# Nanobody designs against a Nocardia ADP ribosyltransferase domain-containing protein

The target is an ADP ribosyltransferase domain-containing protein from an unclassified Nocardia.

Target sequence, possibly a single domain: MVMRDNPHVVDADNEDDAFQTTRLADTALTSQDHSLLTSEESGAIRAYAYNYFEQINAALWDGGERSPLVARYIDLIRSGLAKYPLPEPVRVTREAVAADFDIFDEGSADALVEEEIRHRGFMSTCGLAYPPRSIRHRPAVIVDLIVPTGTPALRLGDLATVKEEREVLLIDARSYFISGVDWG

Starting nanobody, numbered sequentially along the chain: EVQLQASGGGFVQPGGSLRLSCAASGSTLSSSITGWFRQAPGKEREFVSAIKDGKSTTSYYADSVKGRFTISRDNSKNTVYLQMNSLRAEDTATYYCAPMPTDGPASRPRYWGQGTQVTVSS

Predicted starting complex, target first:
């Protein structure tokens, strides 16, 4: 399944061409300088990547009362990512669960085309064309996303728990436009 | 991290039935999606079934169990069930249930909790 973050960036007549010509984030973001982060910001991002993503993102989706630590981590991650506005559009991927999009057949998948999705939490993505796979994403959906210039996003590198996953962390509270779905 | 506890396994003859239960040991924190998985000795763990609670309930099944297994949820008990019918020897495995989070890094969470053994033998 192919999804887009910002429909204003991509001409519908050139959609496949845009995906082919947009640089993968793992390559495009190698010059990001992690020393711009404070030690507190780096610590919050490491904590997110290790195990706090669940509590942090649950708090962002629910909108309810947050522990002081979760609230502080959210502020620190936002502050840190704000230092890394993307200098160009980049392509990221991730594996998601079909149930999260209410996909159960080809028709329900096709119905998502031209829908806008609000993602309230931070988004962990992969900077490579093929995202890491997990048995916990079954049935799976592969999300292929063009993230526009100016978006706060950081290639985690040494901040990631599993560096081989080539994680790229996107700012919270973004909307995505679904420009196409490939069933199969 | 919250782990879901699978229970209800046992010994059953081929063609028989068994119902597994999945309940949180604490509060359910992260996901409206619950999955069943299984692992036979010497094999990799595999997906069996999943259920999403929401405005409408959606269920998913691996091809190998479709038509024989039924996943359901009892909201009054906050419990997910796996009804297994027409059991075969190849269904013998340890069965696990787990939340299926949609955010975060792909390789996390790492913990599976304890499973429940299902043995199908004559």
């Amino acid at each position: 399944m192919v999804m887009r973050d910002n429909p204003h960036v991509v001409d519908a007549d050139n959609e496949d061409d845009a995906f082919q010509t947009t640089r993968l984030a793992d390559t495009a973001l190698t010059s990001q300088d992690h020393s711009l982060l404070t030690s507190e910001e780096s610590g919050a991002i490491r904590a997110y990547a290790y195990n706090y993503f669940e509590q942090i993102n649950a708090a962002l989706w629910d909108g309810g009362e947050r522990s002081p630590l979760v609230a502080r981590y959210i502020d620190l991650i936002r502050s840190g990512l704000a230092k890394y506005p993307l200098p160009e559009p980049v392509r990221v991927t991730r594996e998601a669960v079909a149930a999260d999009f209410d996909i159960f057949d080809e028709g329900s998948a096709d119905a998502l085309v031209e829908e806008e999705i609000r993602h309230r939490g931070f988004m962990s993505t992969c900077g490579l064309a093929y995202p890491p796979r997990s048995i916990r994403h079954r049935p799976a959906v592969i999300v292929d996303l063009i993230v526009p210039t100016g978006t706060p996003a950081l290639r985690l590198g040494d901040l990631a728990t599993v560096k081989e996953e080539r994680e790229v962390l996107l700012i919270d509270a973004r909307s995505y436009f679904i420009s196409g779905v490939d069933w199969g | 991290e919250v782990q879901l506890q699978a229970s209800g396994g046992g010994f059953v003859q081929p063609g028989g039935s068994l119902r597994l239960s999945c309940a949180a040991s604490g509060s359910t924190l992260s996901s409206s999606i619950t999955g069943w998985f299984r692992q036979a000795p010497g094999k990799e763990r595999e997906f069996v079934s999943a259920i999403k609670d929401g405005k409408s309930t959606t269920s998913y099944y691996a091809d190998s169990v479709k038509g024989r297994f039924t996943i359901s949820r009892d909201n009054s008990k906050n419990t997910v069930y796996l009804q297994m019918n027409s059991l075969r020897a190849e269904d013998t495995a340890t069965y696990y249930c787990a939340p299926m989070p949609t955010d975060g890094p792909a390789s996390r969470p790492r913990y599976w909790g304890q499973g429940t053994q299902v043995t199908v033998s004559s």

All structures here are computed, and every binding outcome is judged from those models rather than measured.

(1) Compared with the starting template, the binder carrying D103Q shows no change in predicted affinity. In CDR3, Asp103 forms a salt bridge with target Arg94 and hydrogen bonds with Trp61 and His119. Glutamine keeps the His119 bond and the packing on Asn57 but gives up the rest, which suggests that the negative charge is dispensable. The template is unchanged.

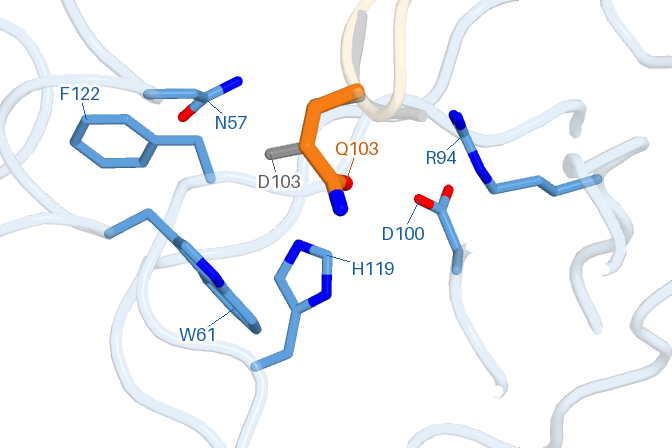
D103Q near target Asn57, Trp61, Arg94 and His119, with the old side chain in gray, the new one in orange and target residues in blue. These views use one predicted model apiece and draw its polar contacts as dashes; a bond that most other predictions lack is treated as absent in the text.

(2) Y111A probably has no net effect on predicted binding. This CDR3 residue bonds to target Arg136 through its own backbone, which alanine does equally well, so the ring appears to add little. Tyr111 stays in the template.

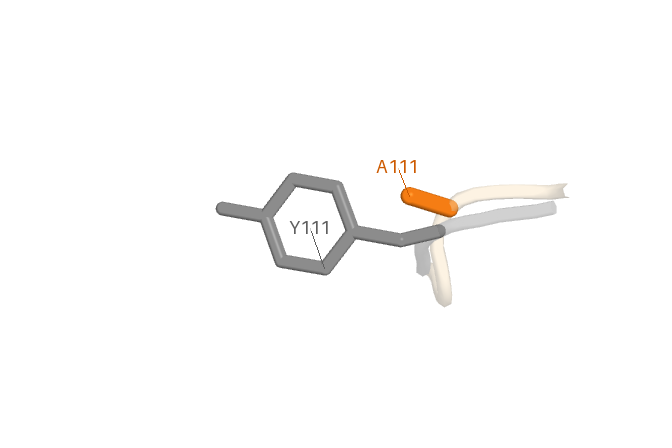
Y111A, with no target residue close enough to be drawn.

(3) The T58P mutant looks like an improvement in the prediction. Both threonine and proline at this CDR2 position pack on Phe104 in a target loop. Proline's nonpolar ring may suit that aromatic neighbour better, or it may stiffen the binder locally. Binder Ile33 also gains contact with target Val97, while Lys52 stops packing on target Ala99. T58P joins the template.

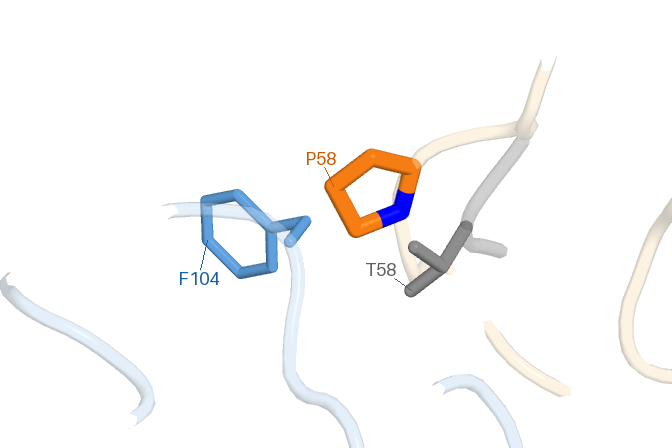
T58P beside target Phe104.

(4) The L29I variant's predicted engagement with the target remains steady. Leu29 in CDR1 rests against target Glu54, whereas isoleucine finds no lasting partner. Binder Lys52 also loses its hydrogen bond to the backbone of target Asp100. Neither loss seems costly, and the change is not kept.

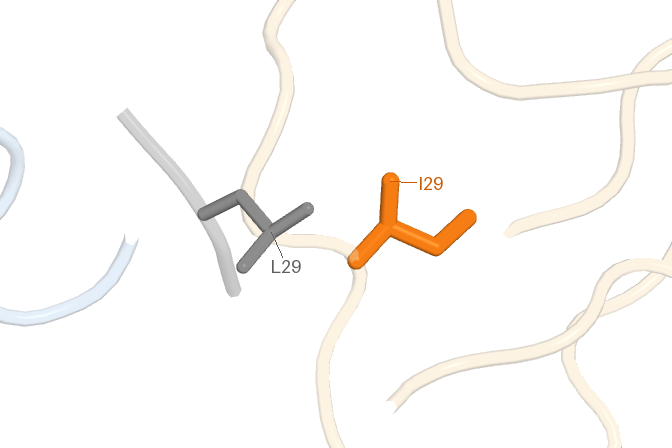
L29I, with the old binder laid onto the new pose and no target residue close enough to be drawn.

(5) If L29G is made, the binder is expected to bind equally well. Removing the side chain again ends the contact with target Glu54. Together with the isoleucine result, this suggests that a leucine against this acidic residue contributes little. The template retains Leu29.

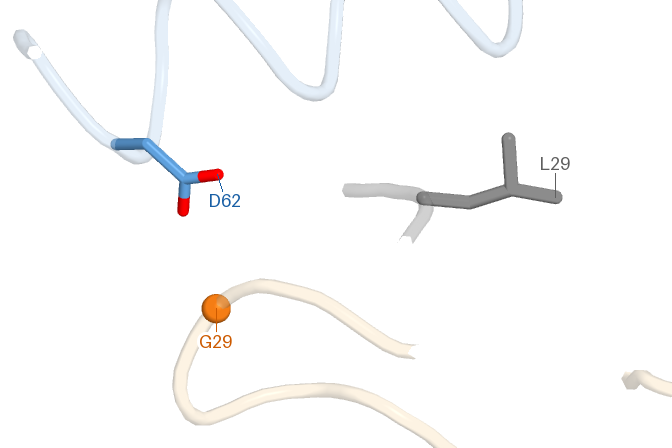
L29G near target Asp62, with the old binder laid onto the new pose.

(6) P101A and T102S together probably improve binding in the model. In CDR3, Pro101 packs on target Arg136, while Ala101 instead makes a backbone hydrogen bond to His137. Ser102 keeps threonine's backbone bond to target Arg94, packs on Ala96, and hydrogen-bonds to Asp100 and the Val97 backbone. Replacing proline frees a backbone NH, and the smaller serine may place its hydroxyl more easily, but their contributions cannot be separated. Both enter the template.

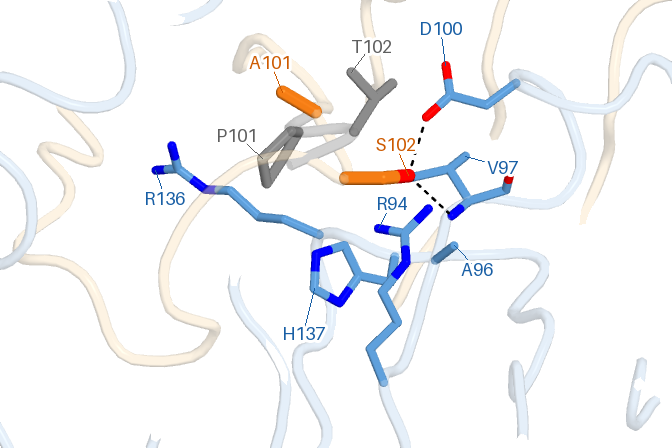
P101A and T102S among target Arg94, Ala96, Val97, Asp100, Arg136 and His137.

(7) Relative to the template, the binder carrying I33V shows a loss of predicted affinity. Ile33 in CDR1 covers target Val97, Ala99 and Asp100, but the shorter valine reaches only Ala99. Isoleucine's extra carbon appears to be needed to fill this space, and it is retained.

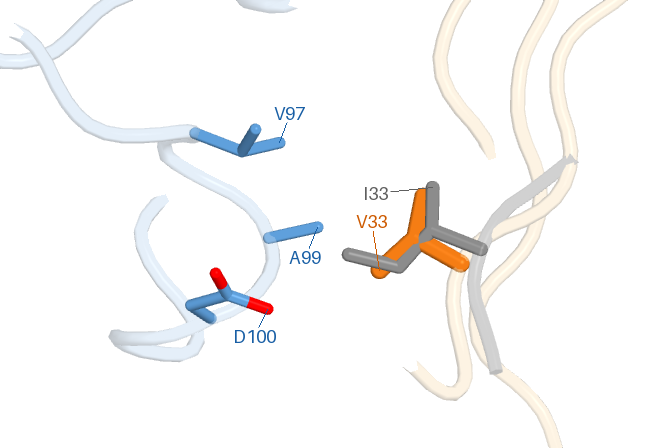
I33V facing target Val97, Ala99 and Asp100.

(8) D103F brings a large predicted impairment. Asp103 in the current template packs on target Asn57. With phenylalanine, the binder adopts a different pose and the ring lies against target Asp100, Phe101 and Ile117. Since glutamine was tolerated earlier, the likely problem is the bulky, nonpolar ring rather than the missing charge. The change is dropped.

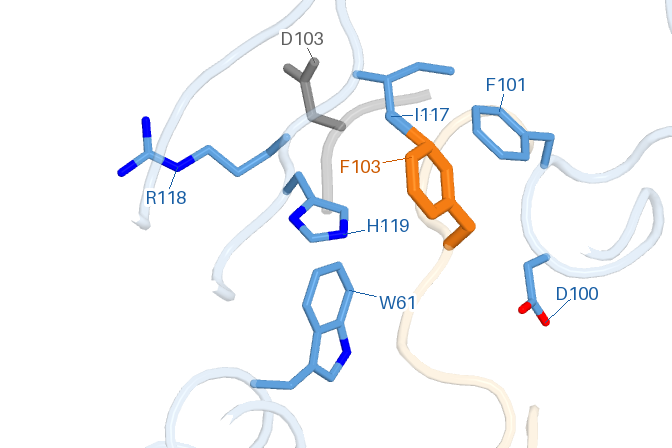
D103F near target Trp61, Asp100, Phe101 and Ile117, with the old binder laid onto the new pose.

(9) The M100E mutant looks like a major step backward in the prediction. Met100 in CDR3 lies along target Arg136, His137 and Arg138. An acid might seem to suit these neighbours, yet with glutamate the model cannot place the binder reliably. The site probably needs a flexible nonpolar chain that packs against them without burying a charge. Met100 stays.

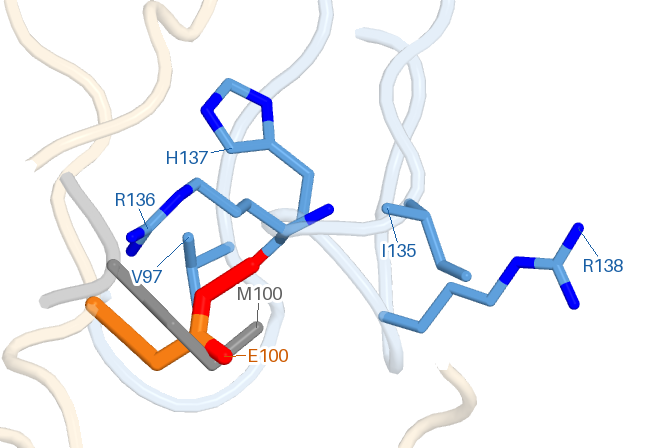
M100E near target Val97, Ile135, Arg136, His137 and Arg138.

(10) With S102L and D103Q, predicted engagement with the target fades. Leucine loses all of serine's contacts, including the bonds to target Arg94, Val97 and Asp100, and Gln103 only grazes Asn57 and its surroundings. The pose shifts, and binder Ala101 loses its bond to target His137. D103Q alone was neutral on an earlier template, so leucine is the likelier cause, although this design does not isolate it. Neither change is kept.

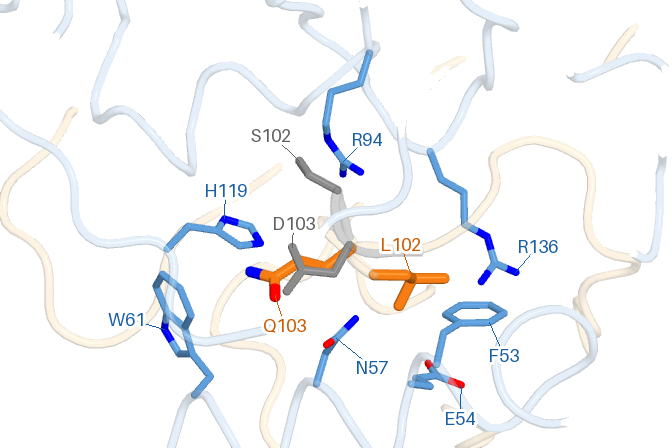
S102L and D103Q near target Phe53, Asn57, Trp61, Arg94, His119 and Arg136.

(11) If P109Y is made, the binder is predicted to bind far better. Pro109 in CDR3 has no consistent partner. Tyrosine packs on both Phe53 and Arg136, which lie in separate target helices, and its backbone bonds to Arg136. An aromatic ring suits both the phenyl ring and the flat guanidinium group. The rest of the loop appears to settle too: binder Ala101 forms a backbone-to-backbone bond with target Arg136, and the backbone of Asp103 bonds to target Asn57. P109Y is carried into the template.

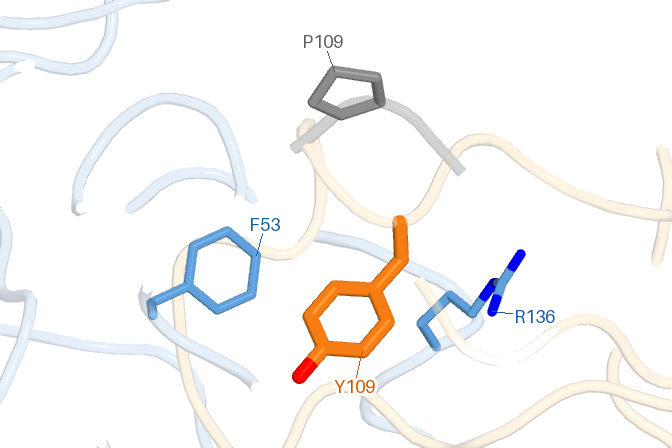
P109Y with target Phe53 and Arg136, the old binder laid onto the new pose.

(12) G104V probably impairs binding in the model. Gly104 in CDR3 only brushes target Phe53 and Ser124. Valine packs on Phe53 and adds a backbone bond to His137, but binder Ala101 loses its packing and backbone pairing with target Arg136, and Met100 leaves target Val97. The branched side chain seems to distort the loop at a cost greater than its gains. Gly104 is retained.

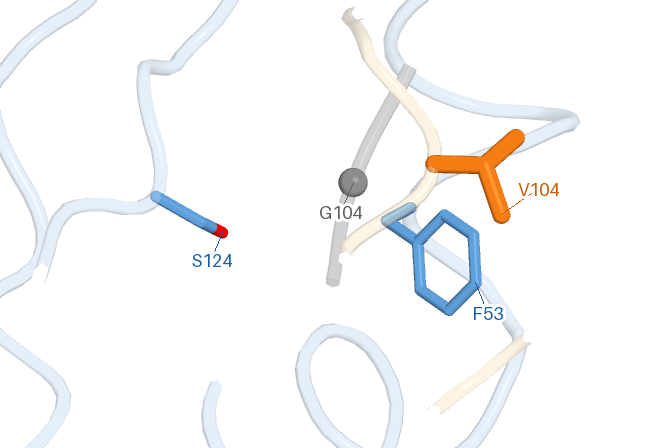
G104V beside target Phe53 and Ser124.

(13) Compared with the template, the binder carrying S102D shows a large loss of predicted affinity. The serine hydroxyl bonds to target Asp100, whereas aspartate puts a negative charge next to that carboxylate. Binder Tyr109 also loses its backbone bond to target Arg136. Repulsion in place of a hydrogen bond is the likely cause, and Ser102 stays.

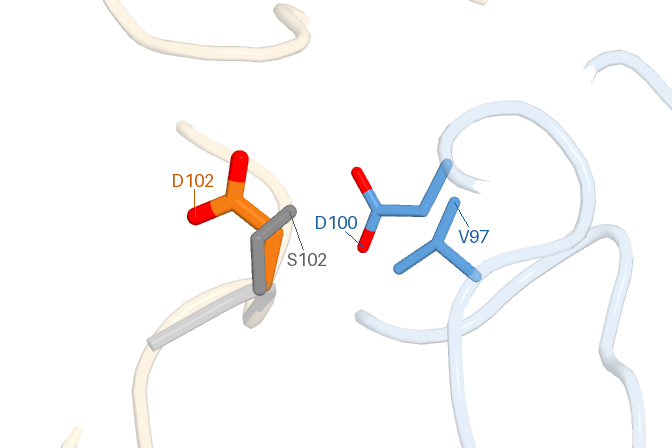
S102D near target Val97 and Asp100.

(14) Y109W causes a severe predicted impairment. Tryptophan still packs on target Arg136 but loses tyrosine's contact with Phe53 and its backbone bond to Arg136. Binder Ala101 also loses its hold on that arginine, bonding to target His137 instead. The larger ring system apparently cannot sit where tyrosine does, and the change is discarded.

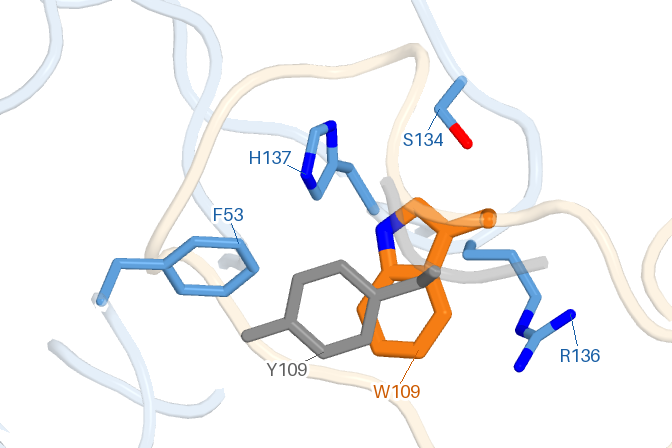
Y109W among target Phe53, Ser134, Arg136 and His137.

(15) In the prediction, the S107Y mutant looks like a step backward. Ser107 in CDR3 hydrogen-bonds to target Glu165, and tyrosine exchanges that bond for packing on Thr161, Val162 and Glu165. Binder Arg108 moves from target Tyr50 to Ala49, and Pro105 loses contact with target Phe53. The added bulk seems to displace useful neighbours, so the template keeps Ser107.

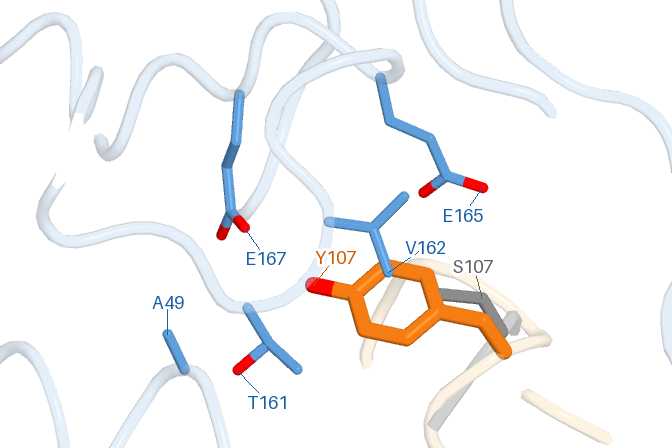
S107Y near target Ala49, Thr161, Val162, Glu165 and Glu167.

(16) With I33L and Y109F, predicted engagement with the target falls sharply. Leu33 touches target Val97 and Ala99 but, like valine earlier, misses Asp100. Phe109 still packs on target Phe53 and Arg136 but, like tryptophan, lacks the backbone bond to Arg136. Binder Met100 also loses target His137, and Asp103 loses its backbone bond to target Asn57. Either change could be responsible, and the contacts show no direct role for the missing tyrosine hydroxyl. Neither is kept.

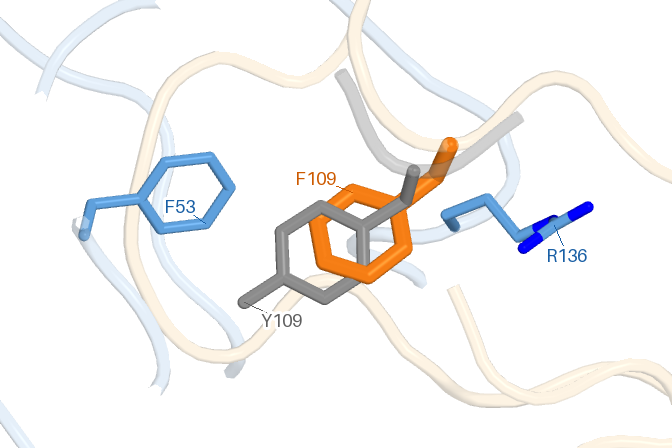
Y109F beside target Phe53 and Arg136.

The best design overall is design 11, which carries T58P, P101A, T102S and P109Y. Its interface is modelled with confidence, and it is predicted to bind far better than the starting nanobody.

Final sequence: EVQLQASGGGFVQPGGSLRLSCAASGSTLSSSITGWFRQAPGKEREFVSAIKDGKSTPSYYADSVKGRFTISRDNSKNTVYLQMNSLRAEDTATYYCAPMASDGPASRYRYWGQGTQVTVSS

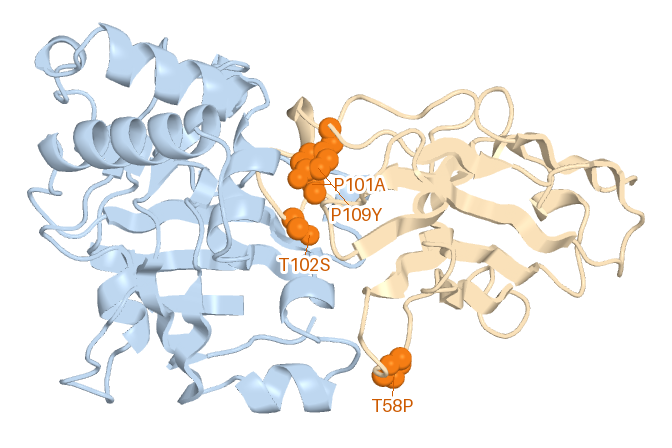
The final complex, with the target in pale blue, the binder in pale orange and the side chains that differ from the start as orange spheres.

The predictions favor a binder whose CDR3 gathers around target Arg136 and Phe53. Tyr109 packs on both, Met100 provides a flexible nonpolar chain along target Arg136 to Arg138, and the backbone at binder positions 99, 101, 109 and 111 bonds to Arg136. Small hydroxyl side chains at 102 and 107 suit target Asp100 and Glu165, and glycine at 104 appears to preserve the loop's shape. Position 103 accepts aspartate or, on the starting template, glutamine.

Outside CDR3, the models favor isoleucine at 33 against target Ala99 and Asp100, and proline at 58 against target Phe104. Binder Phe37, Arg45, Phe47, Lys52, Tyr60 and Trp112 also contact the target but remain untested, while the side chains at 29 and 111 seem to matter little. The predictions disfavor acids at 100 and 102, a shorter side chain at 33, tryptophan at 109, and added bulk at 103, 104, 107 and probably 102, even where that bulk makes new contacts.